# Changing a minibinder against phytoene synthase

The target was phytoene synthase from Novosphingobium.

Target sequence: MNDTSILDTLPVEQRLALAYAPSVSRGGWTAGLALDVRLARIVLSSRETMLGQIRLAWWRDRLAADAPPGGEPLLRLIHASQVSRRALSALVDAWEEVLLDADGQHAEPLEHIAAARAGWITGLGGTGDADAGPAAMAWALADMSRMPSPHGALAQDLAERADWRRPRVSRPLRPLAILHALARRSRGRAGSQGGPATLLVAARVGLLGV

Starting binder sequence: MFEALLERNPNLDKKSFKEEFKEEVRAEAERLGISEEEAFVELFPLLLRRFLGVKGEPDEEDKEEFRRFLS

Folding the sequences together gives this model.
Amino acid sequence: MNDTSILDTLPVEQRLALAYAPSVSRGGWTAGLALDVRLARIVLSSRETMLGQIRLAWWRDRLAADAPPGGEPLLRLIHASQVSRRALSALVDAWEEVLLDADGQHAEPLEHIAAARAGWITGLGGTGDADAGPAAMAWALADMSRMPSPHGALAQDLAERADWRRPRVSRPLRPLAILHALARRSRGRAGSQGGPATLLVAARVGLLGV
Amino acid sequence: MFEALLERNPNLDKKSFKEEFKEEVRAEAERLGISEEEAFVELFPLLLRRFLGVKGEPDEEDKEEFRRFLS
């Protein structure tokens, strides 16, 4: 699977946000977003908890390896980019917590996913990106609120209490500004993504940083 | 090791295993240039060791045990 095939696994708003990533961070953004989609699919589709854990162990093992194996283009992209493999391993660990909480009884695993997303996202930025962490967590919780599981409702509750101040972030983190703006806009308008306003908000934030 | 796993999960059958690991097996088959059936035999005993925290690679007895389950 090449970079184009990896992009096709992403939700449309994420592909739109990546169009505004400078080349220096685009690989890392694509890798982190695509891995998160892959891990979510493992957790939400696994029929047996233990088999899901073993699939997550595959990702944990491959992320820890010094060289990417052939046969998995996403691992090649991860190793070729500046995204932190340690931060991505924390994301695997956090998704495993959701897998083990199949009944959706605990919100803490969702906070850990949000923190892990913030970890790899802020790693793509620099010292001037102080707003990146809270913004990434807010976006992540809103994004997870759409899951078709009991965890979706828990993520929605967390997102309502998150810090939604508009982030000031460097150009490498322009995709975060876009994703955050789109999520902030859609919080009170369930199911209203993908329209012409989505494109206009993304273009404004992508070109102007606001 | 694999036998203990099956004892704790009596509802597992070979169809469930094949469907669950389909993507990982396909990736491994492409990496090794072999069939998906043989890739599964190479892949799963290793993943089980990693899940259990056991270092090192599976030996031929581990692989043969899993191959018998799949056959």

All structures were computer models, and every effect on binding was predicted from them rather than measured.

## Mutant 1: L46H+F51L

L46H+F51L was predicted to be harmful. Both positions lay in binder helix 3, where F51 rested against target M50, Q53 and I54, while L46 had no lasting target contact. The mutant could not be placed on the target with confidence, so its contacts were unknown and neither change could be singled out. The starting design remained the parent.

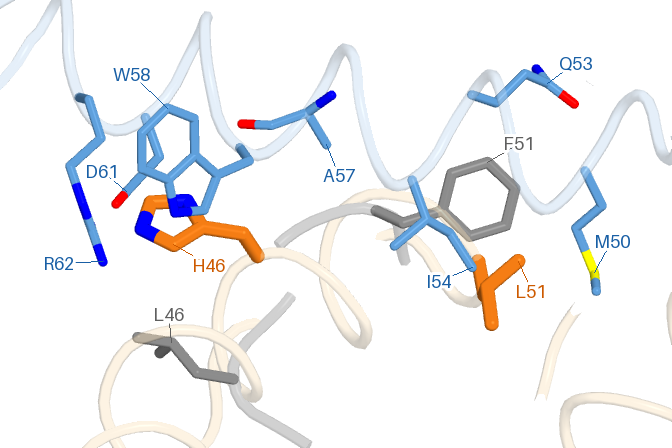
L46H+F51L overlaid on the parent's pose near target M50, Q53, I54 and D61, with old side chains gray, new ones orange and target residues blue. The close-ups each come from a single predicted structure, whose polar contacts are dashed; some don't hold up in repeat predictions, and the text doesn't count them.

## Mutant 2: E24R+L47Y

By the model, E24R+L47Y made binding less likely. E24, in binder helix 2, had formed a salt bridge with target R55 and touched target W58. L47, in helix 3, had covered target I54 and W58. No reliable pose emerged, but arginine may have been repelled by R55, or tyrosine may have crowded the nonpolar patch. Neither change was kept.

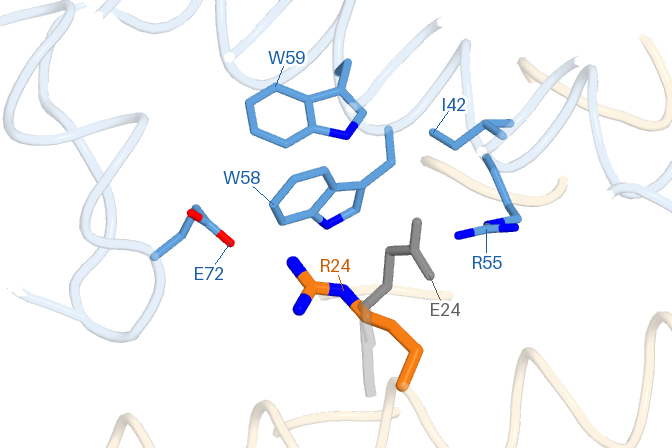
E24R on the parent's pose, beside target R55, W58 and E72.

## Mutant 3: A27H+E28W

A27H+E28W was predicted to harm binding and was dropped. In binder helix 2, A27 had only grazed the target loop of G70, G71 and E72, and E28 had brushed target W58 and R62. Light contact need not mean spare room, and the larger rings may not have fitted, although the mutant's placement was too uncertain to tell.

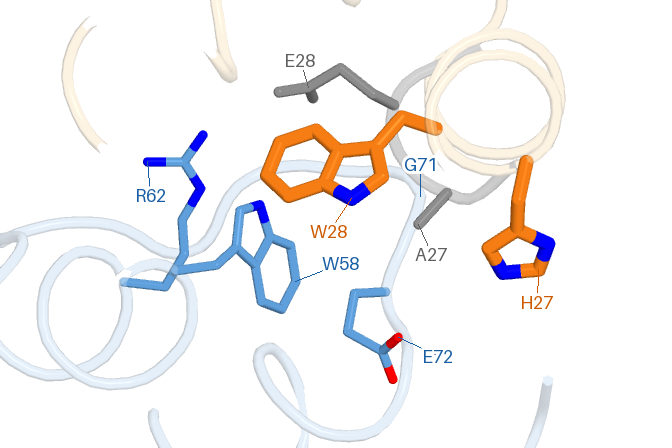
A27H+E28W on the parent's pose, with target W58, R62, G71 and E72.

## Mutant 4: N9S+F51Y

The N9S+F51Y mutant was less likely to bind in the model, so the parent stayed. Binder loop residue N9 had just reached target M50, while binder F51 lay on target M50, Q53 and I54. Tyrosine adds a hydroxyl that is costly to bury without a partner. That was one possible cause, but there was no dependable pose, and N9S was not tested separately.

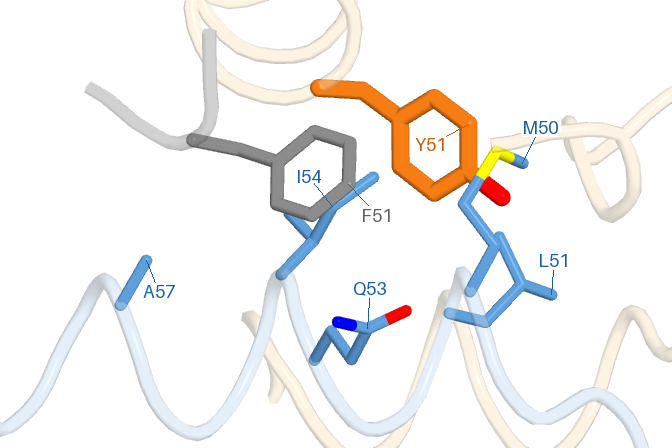
F51Y superimposed on the parent, near target M50, Q53 and I54.

## Mutant 5: E20M+A27H

E20M+A27H came out as harmful in the prediction and was discarded. E20, in binder helix 2, had hydrogen-bonded to target S46, lain against target L51, and held target R55 through a salt bridge and a backbone hydrogen bond. Methionine cannot replace a carboxylate's polar bonds, which may explain the lack of a settled pose. Binder H27 could also have contributed.

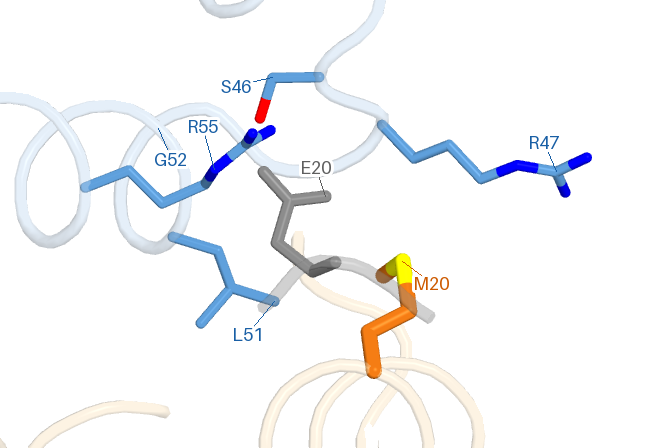
E20M on the parent's pose, among target S46, L51 and R55.

## Mutant 6: E20Y+E28Q

With E20Y+E28Q, the design was predicted to be less likely to bind, and the parent was retained. The pair removed two negative charges from binder helix 2, one paired with target R55 and one near target R62. The new contacts could not be established, but a poorer match to this arginine-rich surface was a reasonable inference.

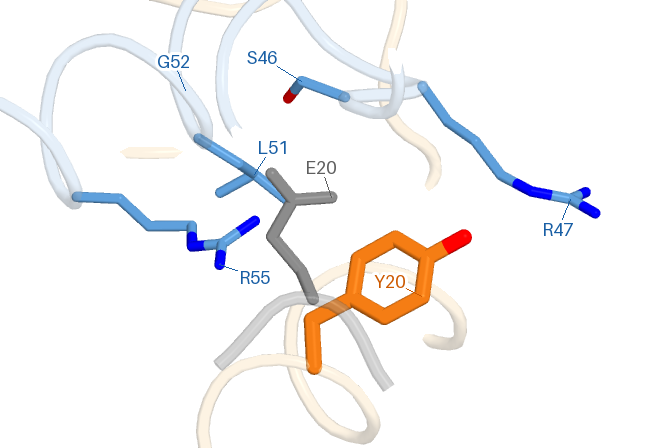
E20Y overlaid on the parent, with target S46, R47 and R55.

## Mutant 7: E3R+L52K

E3R+L52K was predicted to be helpful, and this mutant became the parent. Neither position 3 in binder helix 1 nor position 52 in helix 3 touched the target consistently, before or after. Both changes made the binder more positive, but the contacts did not explain the gain.

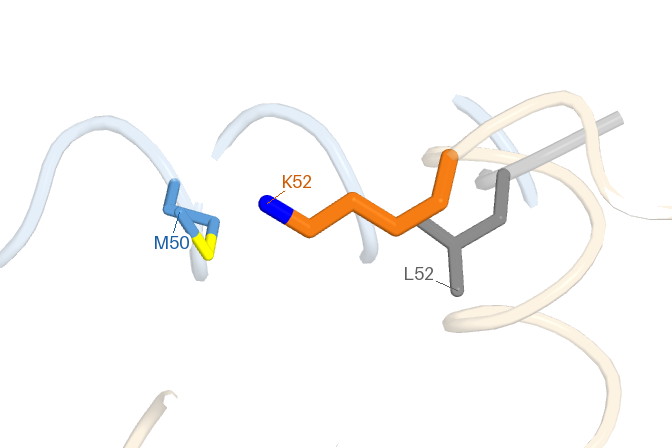
L52K shown with target M50.

## Mutant 8: L12W+E20R

L12W+E20R left the design far less likely to bind, by the model, and was not carried forward. Binder loop residue L12 had nestled against target E48 and L51, where tryptophan may have been too large. Arginine at binder position 20 would bring a like charge to target R55 in place of a salt bridge. No trustworthy pose was available to check either idea.

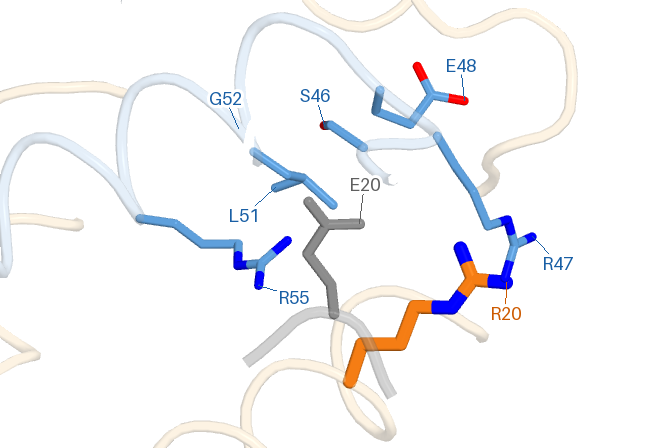
E20R on the parent's pose, near target S46, E48, L51 and R55.

## Mutant 9: E20D+E24Y

The prediction for E20D+E24Y was strongly harmful, and the parent stood. Both binder glutamates had formed salt bridges with target R55. Aspartate keeps the charge but is one carbon shorter, while tyrosine gives it up entirely. The pair may therefore have loosened the hold on R55 from two sides, though the mutant's pose was unresolved.

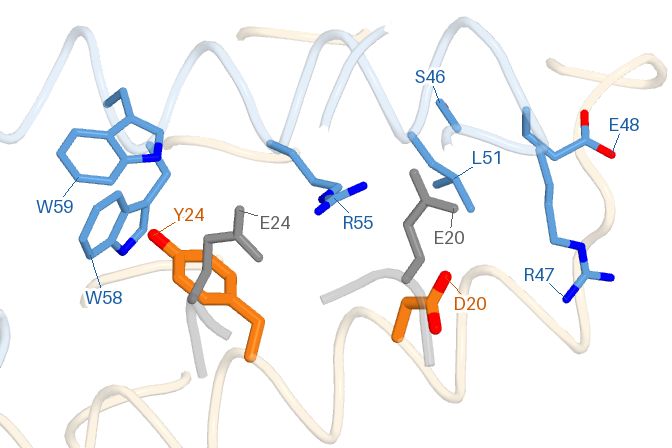
E20D+E24Y superimposed on the parent, around target S46, R55 and W58.

## Mutant 10: F17L+R50K

F17L+R50K was predicted to be very harmful and was set aside. F17 in binder helix 2 had leaned on target L51, and R50 in helix 3 had formed a salt bridge with target D61. Both changes look conservative, yet leucine offers less surface than phenylalanine, and lysine lacks arginine's two-pronged grip on a carboxylate. Either loss might explain why no clear binding mode appeared.

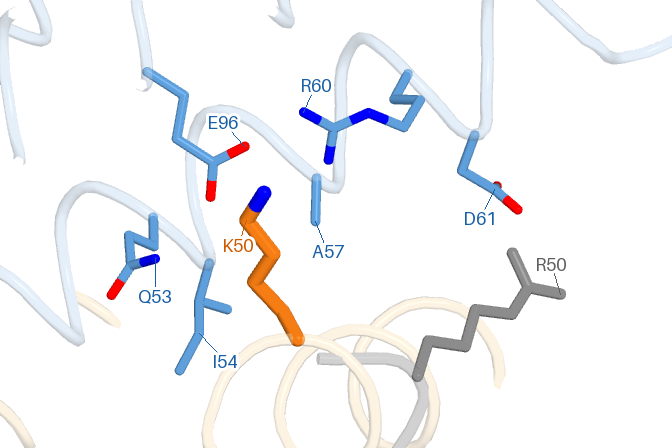
R50K on the parent's pose, near target A57, R60 and D61.

## Mutant 11: F51L

F51L alone made the design more likely to bind in the model, and it joined E3R+L52K in the parent. Binder F51 had contacted target M50, Q53 and I54, whereas the leucine kept only Q53. Elsewhere, binder N9 gained contact with target E48, binder E28 formed a hydrogen bond to target W58, and binder L47 reached target A57.

The smaller side chain may have let the surrounding interface settle closer. The same change had been part of mutant 1, a reminder that an unfavorable pair does not condemn each member.

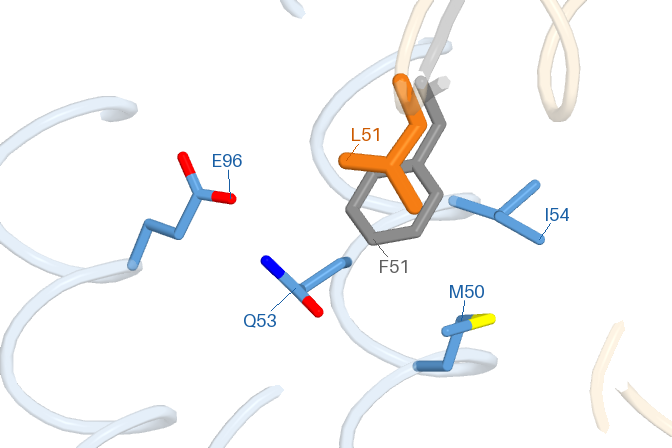
F51L beside target M50, Q53 and I54.

## Mutant 12: E23P+E30D

E23P+E30D was predicted to do substantial harm and was rejected. In binder helix 2, E23 had formed salt bridges with target R41 and R55, but proline lost both and scarcely reached R55. Binder E30 had touched target G70 and G71, and aspartate kept only G71. A new contact between binder L5 and target L51 did not compensate. The lost bridges and proline's tendency to break helices were plausible causes, although E23P was not tested alone.

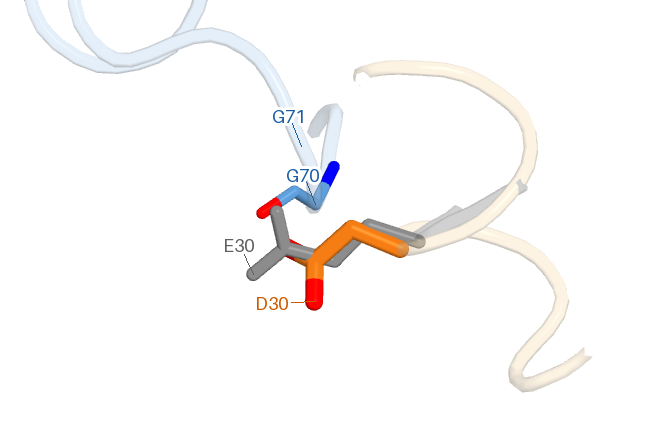
E30D next to target G70 and G71.

## Mutant 13: E20Y+E24A

By the model, E20Y+E24A was much less likely to bind than the parent, which was kept. The changes removed two binder carboxylates that had paired with target R55, and alanine also offered less surface to target W58. The mutant had no well-defined pose, but the result agreed with mutant 9 in suggesting that R55 needed its acidic partners.

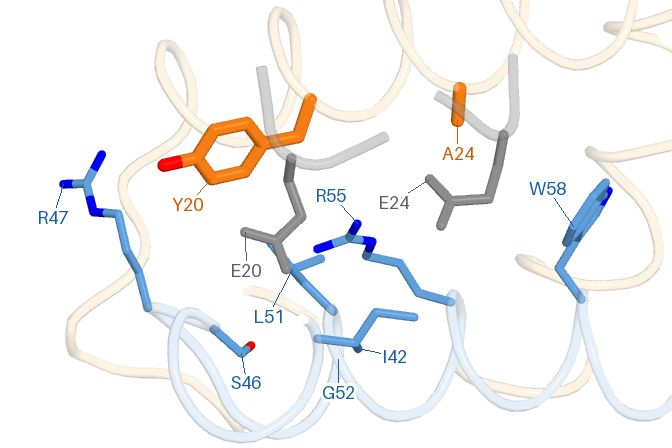
E20Y+E24A on the parent's pose, with target S46, R55 and W58.

## Mutant 14: A27G

The single change A27G was predicted to be severely harmful, so alanine stayed. In this parent, binder A27 sat against target W58 and G71, while the glycine mutant could not be positioned reliably. Removing one methyl group probably cost that packing, and glycine's flexibility may also have destabilized binder helix 2.

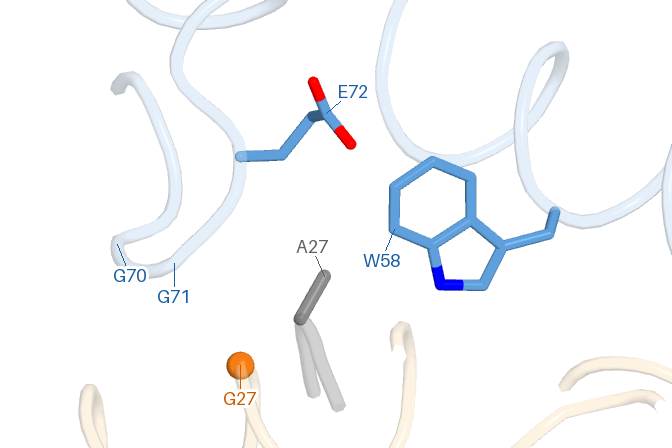
A27G with target W58, G70, G71 and E72.

## Mutant 15: L46H+D59S

L46H+D59S was predicted to be very helpful, and both changes were kept. Neither L46 in binder helix 3 nor D59 in a binder loop had made steady target contact. Afterwards, H46 lightly touched target D61, and S59 still had no lasting partner. Along binder helix 2, S16 met target R47, E20 gained a hydrogen bond to the R47 backbone, and A27 reached target E72.

A small shift in how the binder sat may have produced these distant gains, but neither change could take sole credit. L46H+F51L had been unfavorable in mutant 1, so its effect apparently depended on the rest of the sequence.

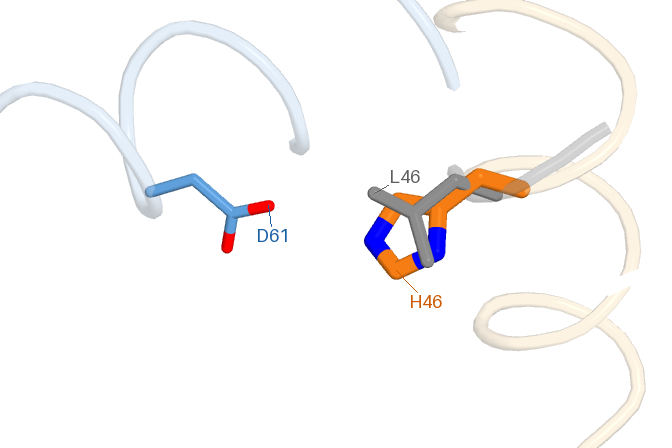
L46H near target D61.

## The resulting design: E3R+L46H+F51L+L52K+D59S

Mutant 15 was the best design overall, with a confidently modelled interface, and was predicted to be far more likely to bind than the start. In this complex, binder L51 touched target M50, Q53 and I54, and binder K52 rested on target M50.

Final binder sequence: MFRALLERNPNLDKKSFKEEFKEEVRAEAERLGISEEEAFVELFPHLLRRLKGVKGEPSEEDKEEFRRFLS

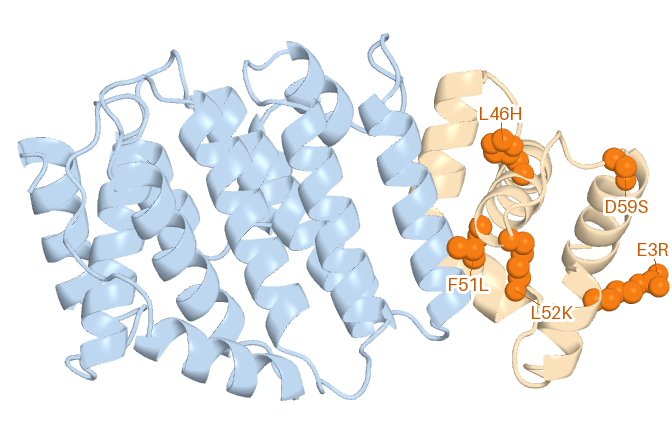
The whole final complex, with the target pale blue, the binder pale orange and side chains that differ from the start as orange spheres.

## What this target wants from a binder

The predictions favored an acidic face on binder helix 2. Glutamates at 20, 23 and 24 surrounded target R55, with E20 also reaching target S46 and R47, and E23 reaching target R41. Alanine suited binder position 27 beside target W58 and G71, and arginine at binder position 50 paired with target D61.

The favored designs also covered the target's nonpolar helix surface. Binder L12, F17, F21 and F44 gathered around target L51, while binder L43, L47 and L48 covered the patch formed by target I54 and W58. Leucine was preferred to phenylalanine at binder position 51. E3R+L52K and L46H+D59S were supported only as pairs.

The predictions argued against shortening, neutralizing or reversing the acids around target R55, putting proline or glycine into binder helix 2, and adding bulky rings at the interface. Apart from A27G, those warnings came from paired changes, so each was less certain for an individual position.